# Mutating a nanobody against an HTH cro/C1-type protein

The starting design is a nanobody (VHH) that lies along a mostly helical surface of its target, an HTH cro/C1-type domain-containing protein, possibly a single domain of it.

Target sequence: MSSQVRWSDLRDEYVEQAGGEAAFRSEKEQVLAELIGSRLAEIRRQRGLTQQQVADRMGVTKGRISQIERGKISGQDVVARFAVALGGQLHQAIYFDDGNIAAIA

Starting nanobody: QVQLVESGGGLVQAGGSLRLSCAASRRLSYILIVAWFRQAPGKEREFVAKIIPRGDSTTYGDSVKGRFTISRDNAEYLVYLQMDSLKPEDTAVYYCAALALVLRLGSLEEYVYWGQGTQVTVSS

In silico complex, binder last:
């Protein structure tokens, strides 16, 4: 008997359980924010900085740094300000499908 | 190129237990769903169990519910399948599969991975 679920497309199964394409899109946006926050925390640790030290440099609370590192990233300049606090700079670039890369800032 | 590798298969007597593991050749950034399937000779591939890590959701096929447990930990494996009270009809090649998000060039891409399978044989 072949009434069991066929898993020929794991994506379709996941999207259905997530509540549709729009819900999945929102989840991907949150996941991206979480990955960015996690990467910022990793870079901070690699540079030997505490959350308090970054907070002091950014003029915010340590709790706010913790929120950013967990993916609660609001405001267009948060990641750029974090990068400055780490001793670096955030640059933007456009990647084209023909392989060209153009720096913006 | 990430590949999934199943392990823990083998020969066991009816009523026995086995624990299957599924590992990725490289660490996956964000796992959306991991599932086990099985295929016996001459039969169609059958869903066994799935886990959606966000929300800690697990689902089982009717033929294994109550006997099999899918789980994850933060160790080197994506997923385990604990198989208890094994029956001869559980004899099959077991496959793991995963859907993951991978960060590439500033965007998240969706990837589906499959393993090549591990044999489980349950003797009566």
């Amino acid at each position: 008997m072949s009434s069991q679920v066929r898993w020929s497309d794991l994506r379709d199964e996941y999207v259905e359980q997530a509540g549709g394409e729009a819900a999945f899109r929102s989840e991907k946006e949150q996941v991206l924010a979480e990955l960015i926050g996690s990467r910022l925390a990793e870079i901070r640790r690699q540079r030997g900085l505490t959350q308090q030290q970054v907070a002091d440099r950014m003029g915010v609370t340590k709790g706010r740094i913790s929120q950013i590192e967990r993916g609660k990233i609001s405001g267009q300049d948060v990641v750029a300000r974090f990068a400055v606090a780490l001793g670096g700079q955030l640059h933007q670039a456009i990647y084209f499908d023909d392989g060209n890369i153009a720096a913006i800032a | 190129q990430v590949q999934l590798v199943e392990s823990g298969g083998g020969l066991v007597q009816a009523g026995g237990s086995l624990r299957l593991s599924c590992a990725a050749s490289r660490r996956l950034s964000y796992i959306l769903i991991v599932a086990w399937f099985r295929q016996a000779p001459g039969k169609e591939r059958e869903f066994v169990a799935k886990i959606i890590p966000r929300g800690d959701s697990t689902t089982y096929g009717d033929s294994v519910k109550g006997r099999f447990t899918i789980s994850r930990d933060n160790a080197e494996y994506l997923v385990y399948l604990q198989m208890d009270s094994l029956k001869p009809e559980d004899t099959a090649v077991y496959y793991c599969a995963a859907l993951a998000l991978v960060l590439r060039l500033g965007s998240l891409e969706e990837y589906v991975y499959w393993g090549q399978g591990t044999q489980v044989t349950v003797s009566s």

Numbering is sequential along each chain, with no antibody scheme applied. All structures and binding changes here are predictions, not measurements.

The binder's framework residues Phe37 and Phe47 cover target Val5, Trp7 and Leu10, while CDR1 and CDR2 gather around target Tyr14. Leucines in CDR3 reach target Val31, Leu32 and Tyr95. Binder Lys50, Arg54 and Glu110 form salt bridges. Each round is compared with the working design, the best one so far.

## Round 1: Ile33Pro/Leu99His/Leu105Tyr

The Ile33Pro/Leu99His/Leu105Tyr variant is predicted to lose much of its affinity and is dropped. In the working design, CDR1 Ile33 rests on target Trp7 and Tyr14, while CDR3 Leu99 and Leu105 meet target Arg11 and Tyr95. The variant cannot be placed reliably, so its contacts are unknown. Proline may distort CDR1, but no mutation can be blamed individually.

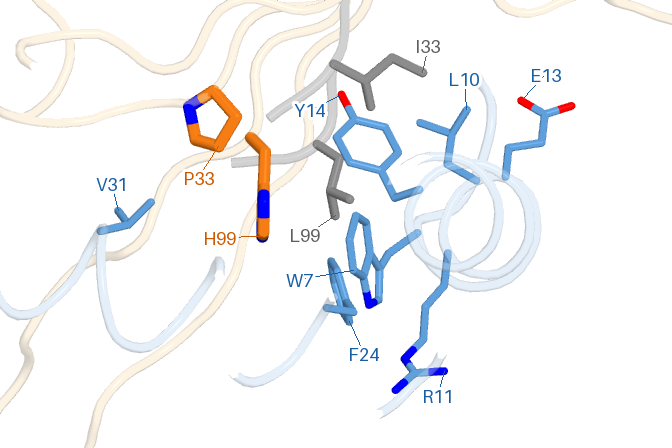
Leu99His and Ile33Pro near target Trp7, Arg11 and Tyr14, with old side chains gray, new ones orange and target residues blue. Dashes in these pictures mark polar contacts in a single prediction; some don't hold up in repeat predictions, and the text doesn't count them.

## Round 2: Ala35Arg/Ile52Leu/Leu103Tyr

For Ala35Arg/Ile52Leu/Leu103Tyr, the model expects binding to fall sharply, and the working design stays. Ala35 in CDR1 grazes target Leu10, Ile52 in CDR2 contacts target Tyr14, and Leu103 in CDR3 contacts target Leu32. No trustworthy pose emerges for the variant. A long, charged arginine may fit poorly in alanine's small, nonpolar space, though the other mutations could also contribute.

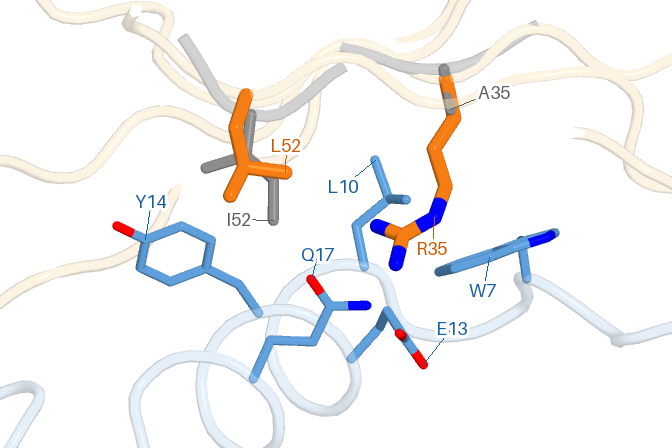
Ala35Arg and Ile52Leu near target Trp7, Leu10 and Tyr14, overlaid on the earlier pose.

## Round 3: Tyr30Val/Leu32Ala/Leu108Phe

The Tyr30Val/Leu32Ala/Leu108Phe variant's engagement with the target likely fades severely, and it is set aside. In CDR1, Tyr30 covers target Val31, and Leu32 covers target Tyr14 and Phe24. Leu108 in CDR3 lies against target Lys28, Val31 and Leu32. The variant's placement is uncertain, but shrinking the CDR1 side chains while enlarging the CDR3 one could spoil the fit.

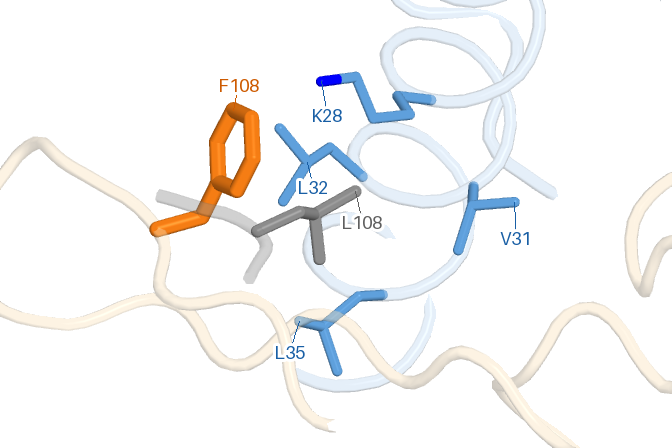
Leu108Phe beside target Lys28, Val31, Leu32 and Leu35.

## Round 4: Leu105Gly

The Leu105Gly variant is predicted to keep its affinity, leaving the working design unchanged. This CDR3 leucine leans on Tyr95 in a target strand, whereas glycine makes no lasting contact. That packing apparently contributes little.

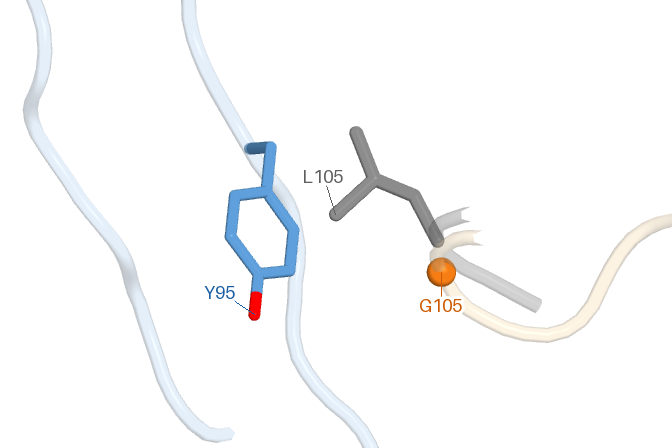
Leu105Gly beside target Tyr95.

## Round 5: Leu105Ser

For Leu105Ser, the model expects binding to hold, and leucine stays. The small, polar serine also gives up target Tyr95. Elsewhere, binder framework Trp114 gains contact with target Trp7, without evident net benefit.

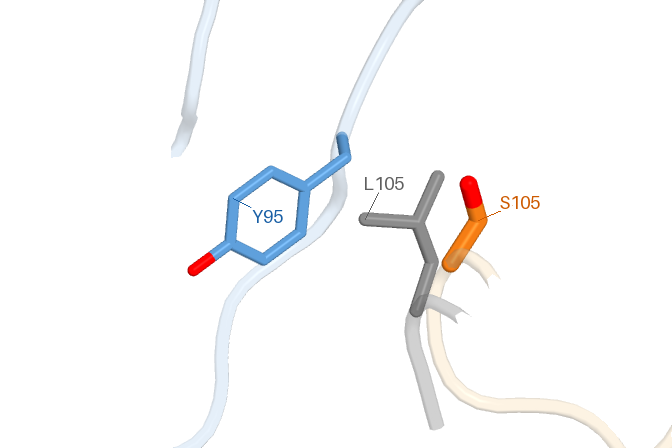
Leu105Ser beside target Tyr95.

## Round 6: Tyr30Trp/Gly106Lys

The Tyr30Trp/Gly106Lys variant's engagement likely fades, so it is not kept. Tryptophan in CDR1 contacts target Val31 just as tyrosine does. In CDR3, Gly106 brushes target Leu32, while lysine finds no stable partner. The larger ring or a charge near nonpolar surface could be the cost, but the contacts do not settle it.

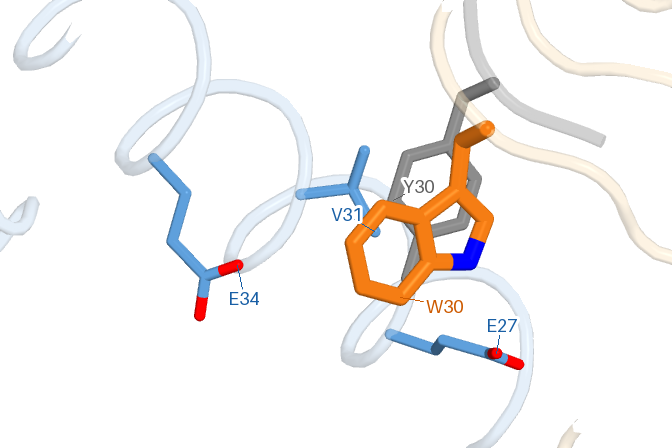
Tyr30Trp among target Glu27, Val31 and Glu34.

## Round 7: Lys50Met/Gly55Phe

The Lys50Met/Gly55Phe variant is predicted to gain affinity and becomes the working design. Both positions lie in CDR2. Methionine trades lysine's salt bridge to target Glu13 for packing against target Leu10 and Glu13. Phenylalanine covers target Tyr14, Gln17 and Ala18, where glycine has no persistent contact.

Binder Ser57 also gains a hydrogen bond to target Gln17, and binder Tyr30 gains one to target Glu34 along with packing on target Leu35. Burying more nonpolar surface may outweigh the lost salt bridge, but the credit belongs to the pair.

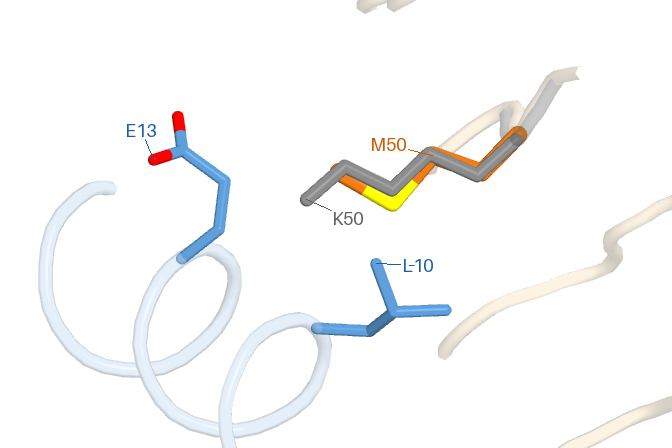
Lys50Met beside target Leu10 and Glu13, with the old binder overlaid on the new pose.

## Round 8: Leu32Pro/Arg54Glu/Leu99Phe

For Leu32Pro/Arg54Glu/Leu99Phe, the model expects binding to drop steeply, and the variant is discarded. Binder Leu32 sits on target Tyr14 and Phe24, binder Leu99 on target Trp7 and Arg11, and CDR2 Arg54 pairs with target Glu27. The variant has no dependable pose. Glutamate would put like charges together, and proline could bend CDR1, but their effects are not separated.

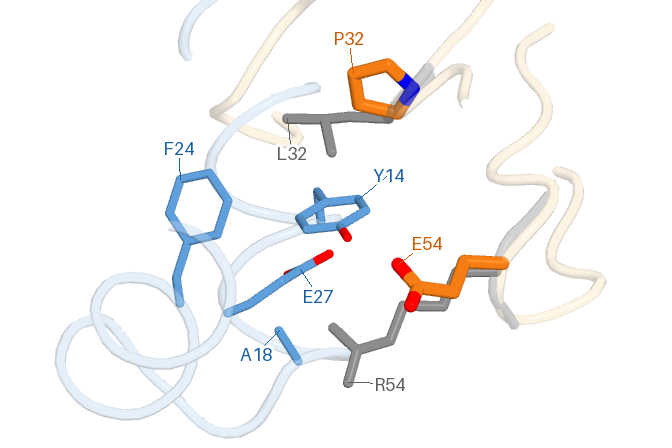
Leu32Pro and Arg54Glu near target Tyr14, Phe24 and Glu27, overlaid on the earlier pose.

## Round 9: Met50Val/Leu105Gly

The Met50Val/Leu105Gly variant's engagement likely remains steady, and the working design stands. The shorter valine keeps target Leu10 but loses target Glu13, and glycine only skims target Tyr95. Binder Phe47 gains a backbone hydrogen bond with target Ser3. A nonpolar contact with target Leu10 may be all that position 50 needs.

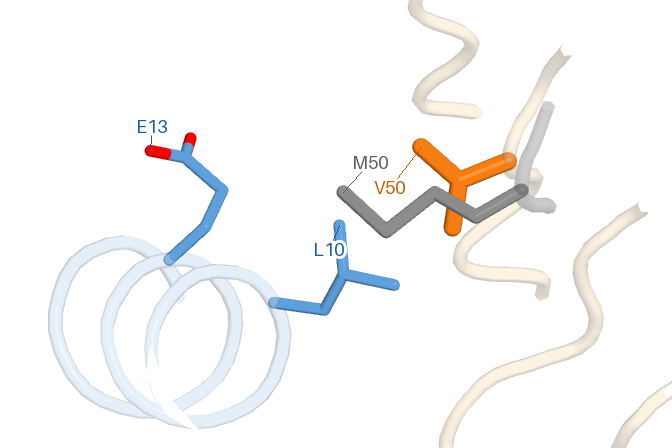
Met50Val beside target Leu10 and Glu13.

## Round 10: Ile33Tyr

The Ile33Tyr variant is predicted to retain its affinity and is not adopted. Tyrosine preserves isoleucine's contacts with target Trp7, Leu10 and Tyr14, and adds packing on target Arg11 and a hydrogen bond to its backbone. Among other shifts, binder Tyr30 leaves target Glu34 and Leu35 for target Glu27, and binder Asp62 loses a hydrogen bond to target Met1. The gains and losses may cancel.

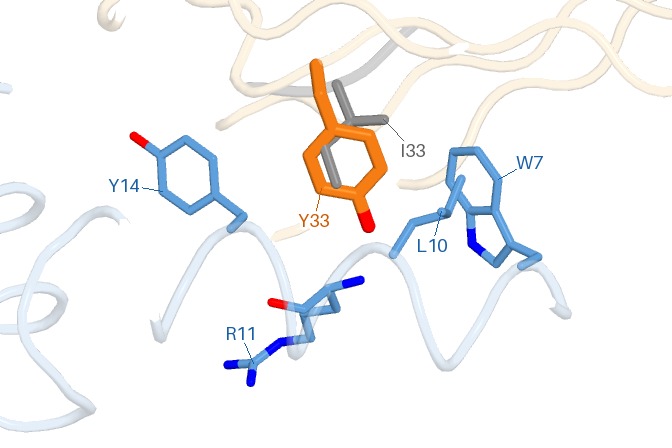
Ile33Tyr among target Trp7, Leu10, Arg11 and Tyr14.

## Round 11: Leu105Ile

For Leu105Ile, the model expects binding to stay level, so leucine remains. Isoleucine maintains the contact with target Tyr95, and the backbone bond between binder Phe47 and target Ser3 appears again. Keeping or removing the Tyr95 contact seems to matter little.

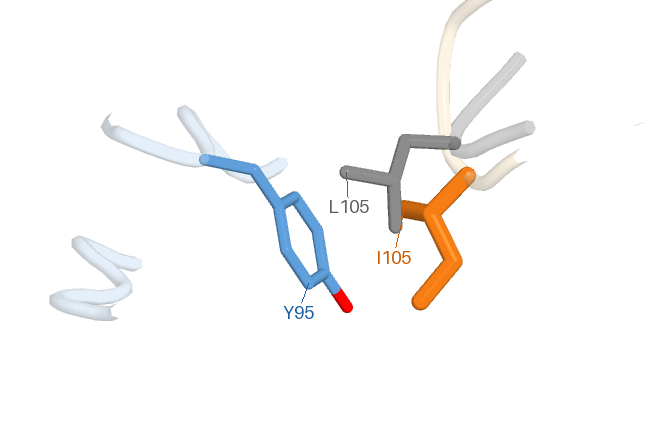
Leu105Ile beside target Tyr95.

## Round 12: Leu28Asp

The Leu28Asp variant's engagement likely intensifies, and it becomes the working design. This CDR1 leucine has no steady partner, and aspartate only lightly touches target Leu35 and Arg39. Binder Tyr30 lets go of target Glu34 and Leu35. Binder Phe47 gains the backbone bond to target Ser3, though that also occurs in neutral rounds. The contacts explain little, but a polar residue may suit this edge position better than an unused hydrophobic one.

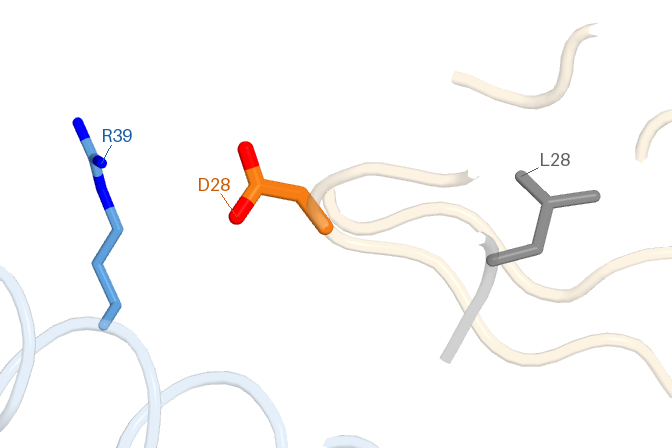
Leu28Asp near target Arg39, with the old binder overlaid on the new pose.

## Round 13: Leu105Gly/Gly106Met/Leu108Ala

The Leu105Gly/Gly106Met/Leu108Ala variant gains affinity in the prediction and is carried forward. Within CDR3, Gly105 all but releases target Tyr95. Met106 reaches target Ile36 and Val79, where glycine merely brushes target Leu32. Ala108 keeps target Leu32 but gives up target Lys28 and Val31, and binder Leu103 gains target Arg39.

Methionine's flexible, nonpolar chain plausibly suits this hydrophobic patch, and smaller neighbours may help it settle. Leu105Gly alone is neutral in round 4, which points toward the other mutations or the combination.

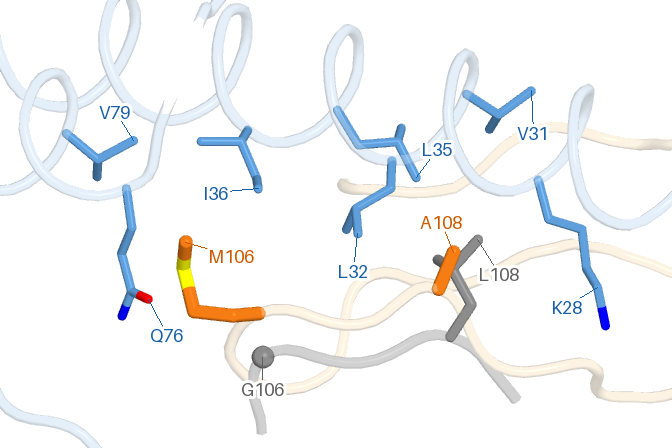
Leu108Ala and Gly106Met near target Leu32, Ile36 and Val79.

## Round 14: Phe55Trp

For Phe55Trp, the model expects binding to hold, and phenylalanine stays. Tryptophan covers the same target residues, Tyr14, Gln17 and Ala18, so its larger ring appears to fit without adding anything useful.

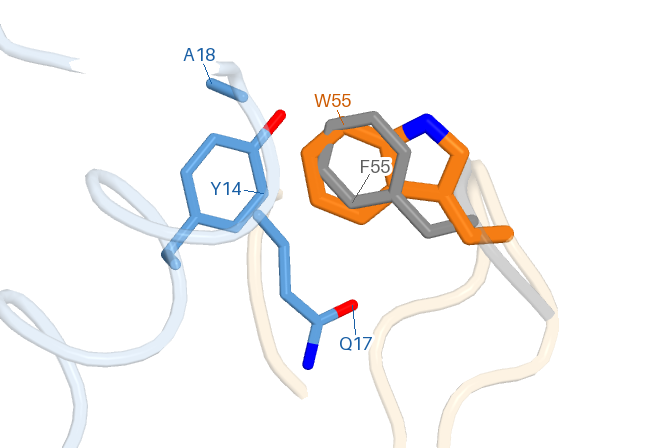
Phe55Trp against target Tyr14, Gln17 and Ala18.

## Round 15: Leu32Phe/Leu99Gly/Leu101Thr

The Leu32Phe/Leu99Gly/Leu101Thr variant's engagement likely weakens greatly, and it is dropped. Binder Leu32 contacts target Tyr14 and Phe24, binder Leu99 contacts target Trp7 and Arg11, and CDR3 Leu101 contacts target Lys28 and Val31. No reliable pose is found for the variant. Stripping nonpolar bulk from CDR3 while crowding CDR1 may disrupt the centre of the interface.

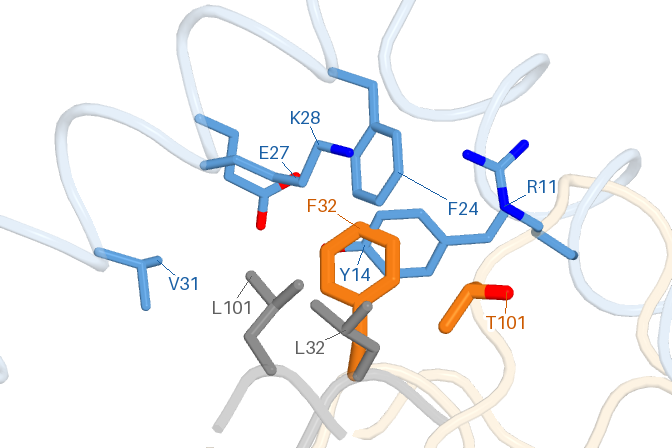
Leu32Phe and Leu101Thr near target Tyr14, Phe24, Lys28 and Val31, overlaid on the earlier pose.

## Round 16: Asp28Ser

The Asp28Ser variant is expected to keep its affinity, and aspartate is retained. In the working design, Asp28 lies near the like charge of target Glu42. Serine removes that pairing and just touches target Leu35 and Arg39. The gain in round 12 therefore probably does not depend on a negative charge.

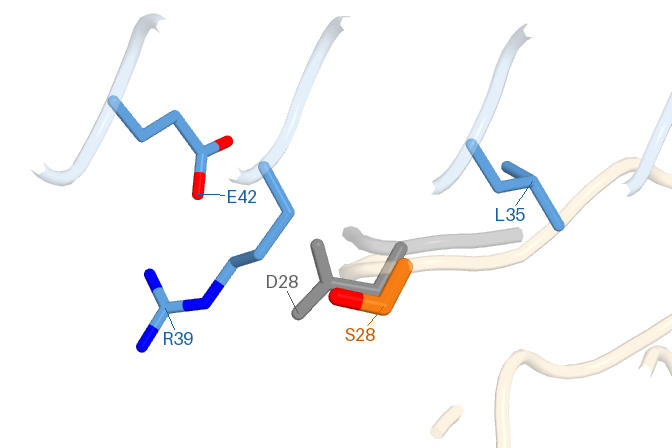
Asp28Ser near target Leu35, Arg39 and Glu42.

## Round 17: Ser107Glu

For Ser107Glu, the model expects binding to remain much the same, so serine stays. Both side chains only graze target Leu32, suggesting that this CDR3 position is exposed enough to carry a charge.

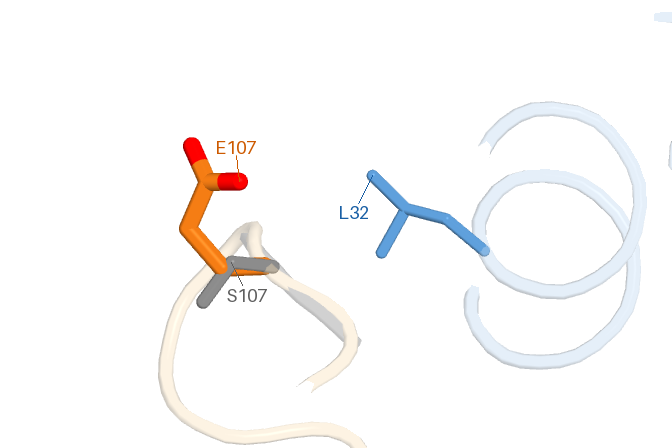
Ser107Glu beside target Leu32.

## Round 18: Phe55Val

The Phe55Val variant's engagement likely remains steady, and the working design is unchanged. Valine loses the ring's contacts with target Tyr14, Gln17 and Ala18, while binder Ile52 picks up target Gln17. That may compensate, but the result cautions against crediting round 7 to the aromatic ring.

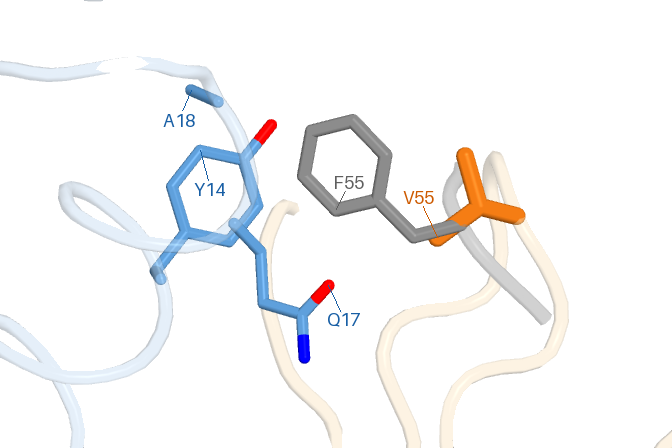
Phe55Val near target Tyr14, Gln17 and Ala18.

## The final design

The best design comes from round 13 and carries Leu28Asp/Lys50Met/Gly55Phe/Leu105Gly/Gly106Met/Leu108Ala. It is predicted to bind far better than the start, with a confidently modelled interface.

Final nanobody: QVQLVESGGGLVQAGGSLRLSCAASRRDSYILIVAWFRQAPGKEREFVAMIIPRFDSTTYGDSVKGRFTISRDNAEYLVYLQMDSLKPEDTAVYYCAALALVLRGMSAEEYVYWGQGTQVTVSS

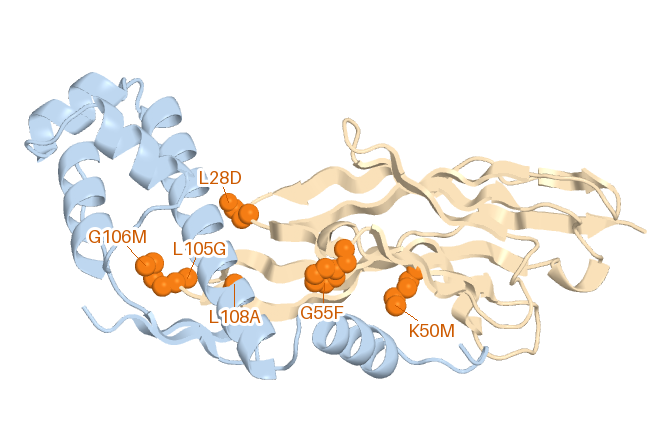
The final complex, with the target pale blue, the binder pale orange and side chains that differ from the start as orange spheres.

## What this target wants from a binder

The predictions favor broad nonpolar coverage of the target's helices. Binder Ile33, Phe37, Phe47, Leu99 and Trp114 gather around target Trp7 and Leu10, while binder Leu32 and Ile52 meet target Tyr14. Binder Tyr30, Leu101 and Leu103 continue along target Val31 to Arg39. Salt bridges join binder Arg54 to target Glu27, binder Glu110 to target Arg11 and Lys28, and binder Arg27 to target Glu42.

The favored combinations place methionine or valine at binder position 50, and methionine at 106, facing target Ile36 and Val79, with small residues at 105 and 108. Position 28 does better in the models with a small polar residue than with leucine. Position 55 accepts aromatics or valine, 33 accepts tyrosine, 107 tolerates glutamate, and 105 need not reach target Tyr95.

The predictions disfavor changing several central packing residues at once, and every variant that replaces binder Leu32 or Leu99 fares much worse. Proline in CDR1, arginine at 35, glutamate at 54 and the Trp30/Lys106 pair are also best avoided, although each is seen only in combination and its individual cost is unknown.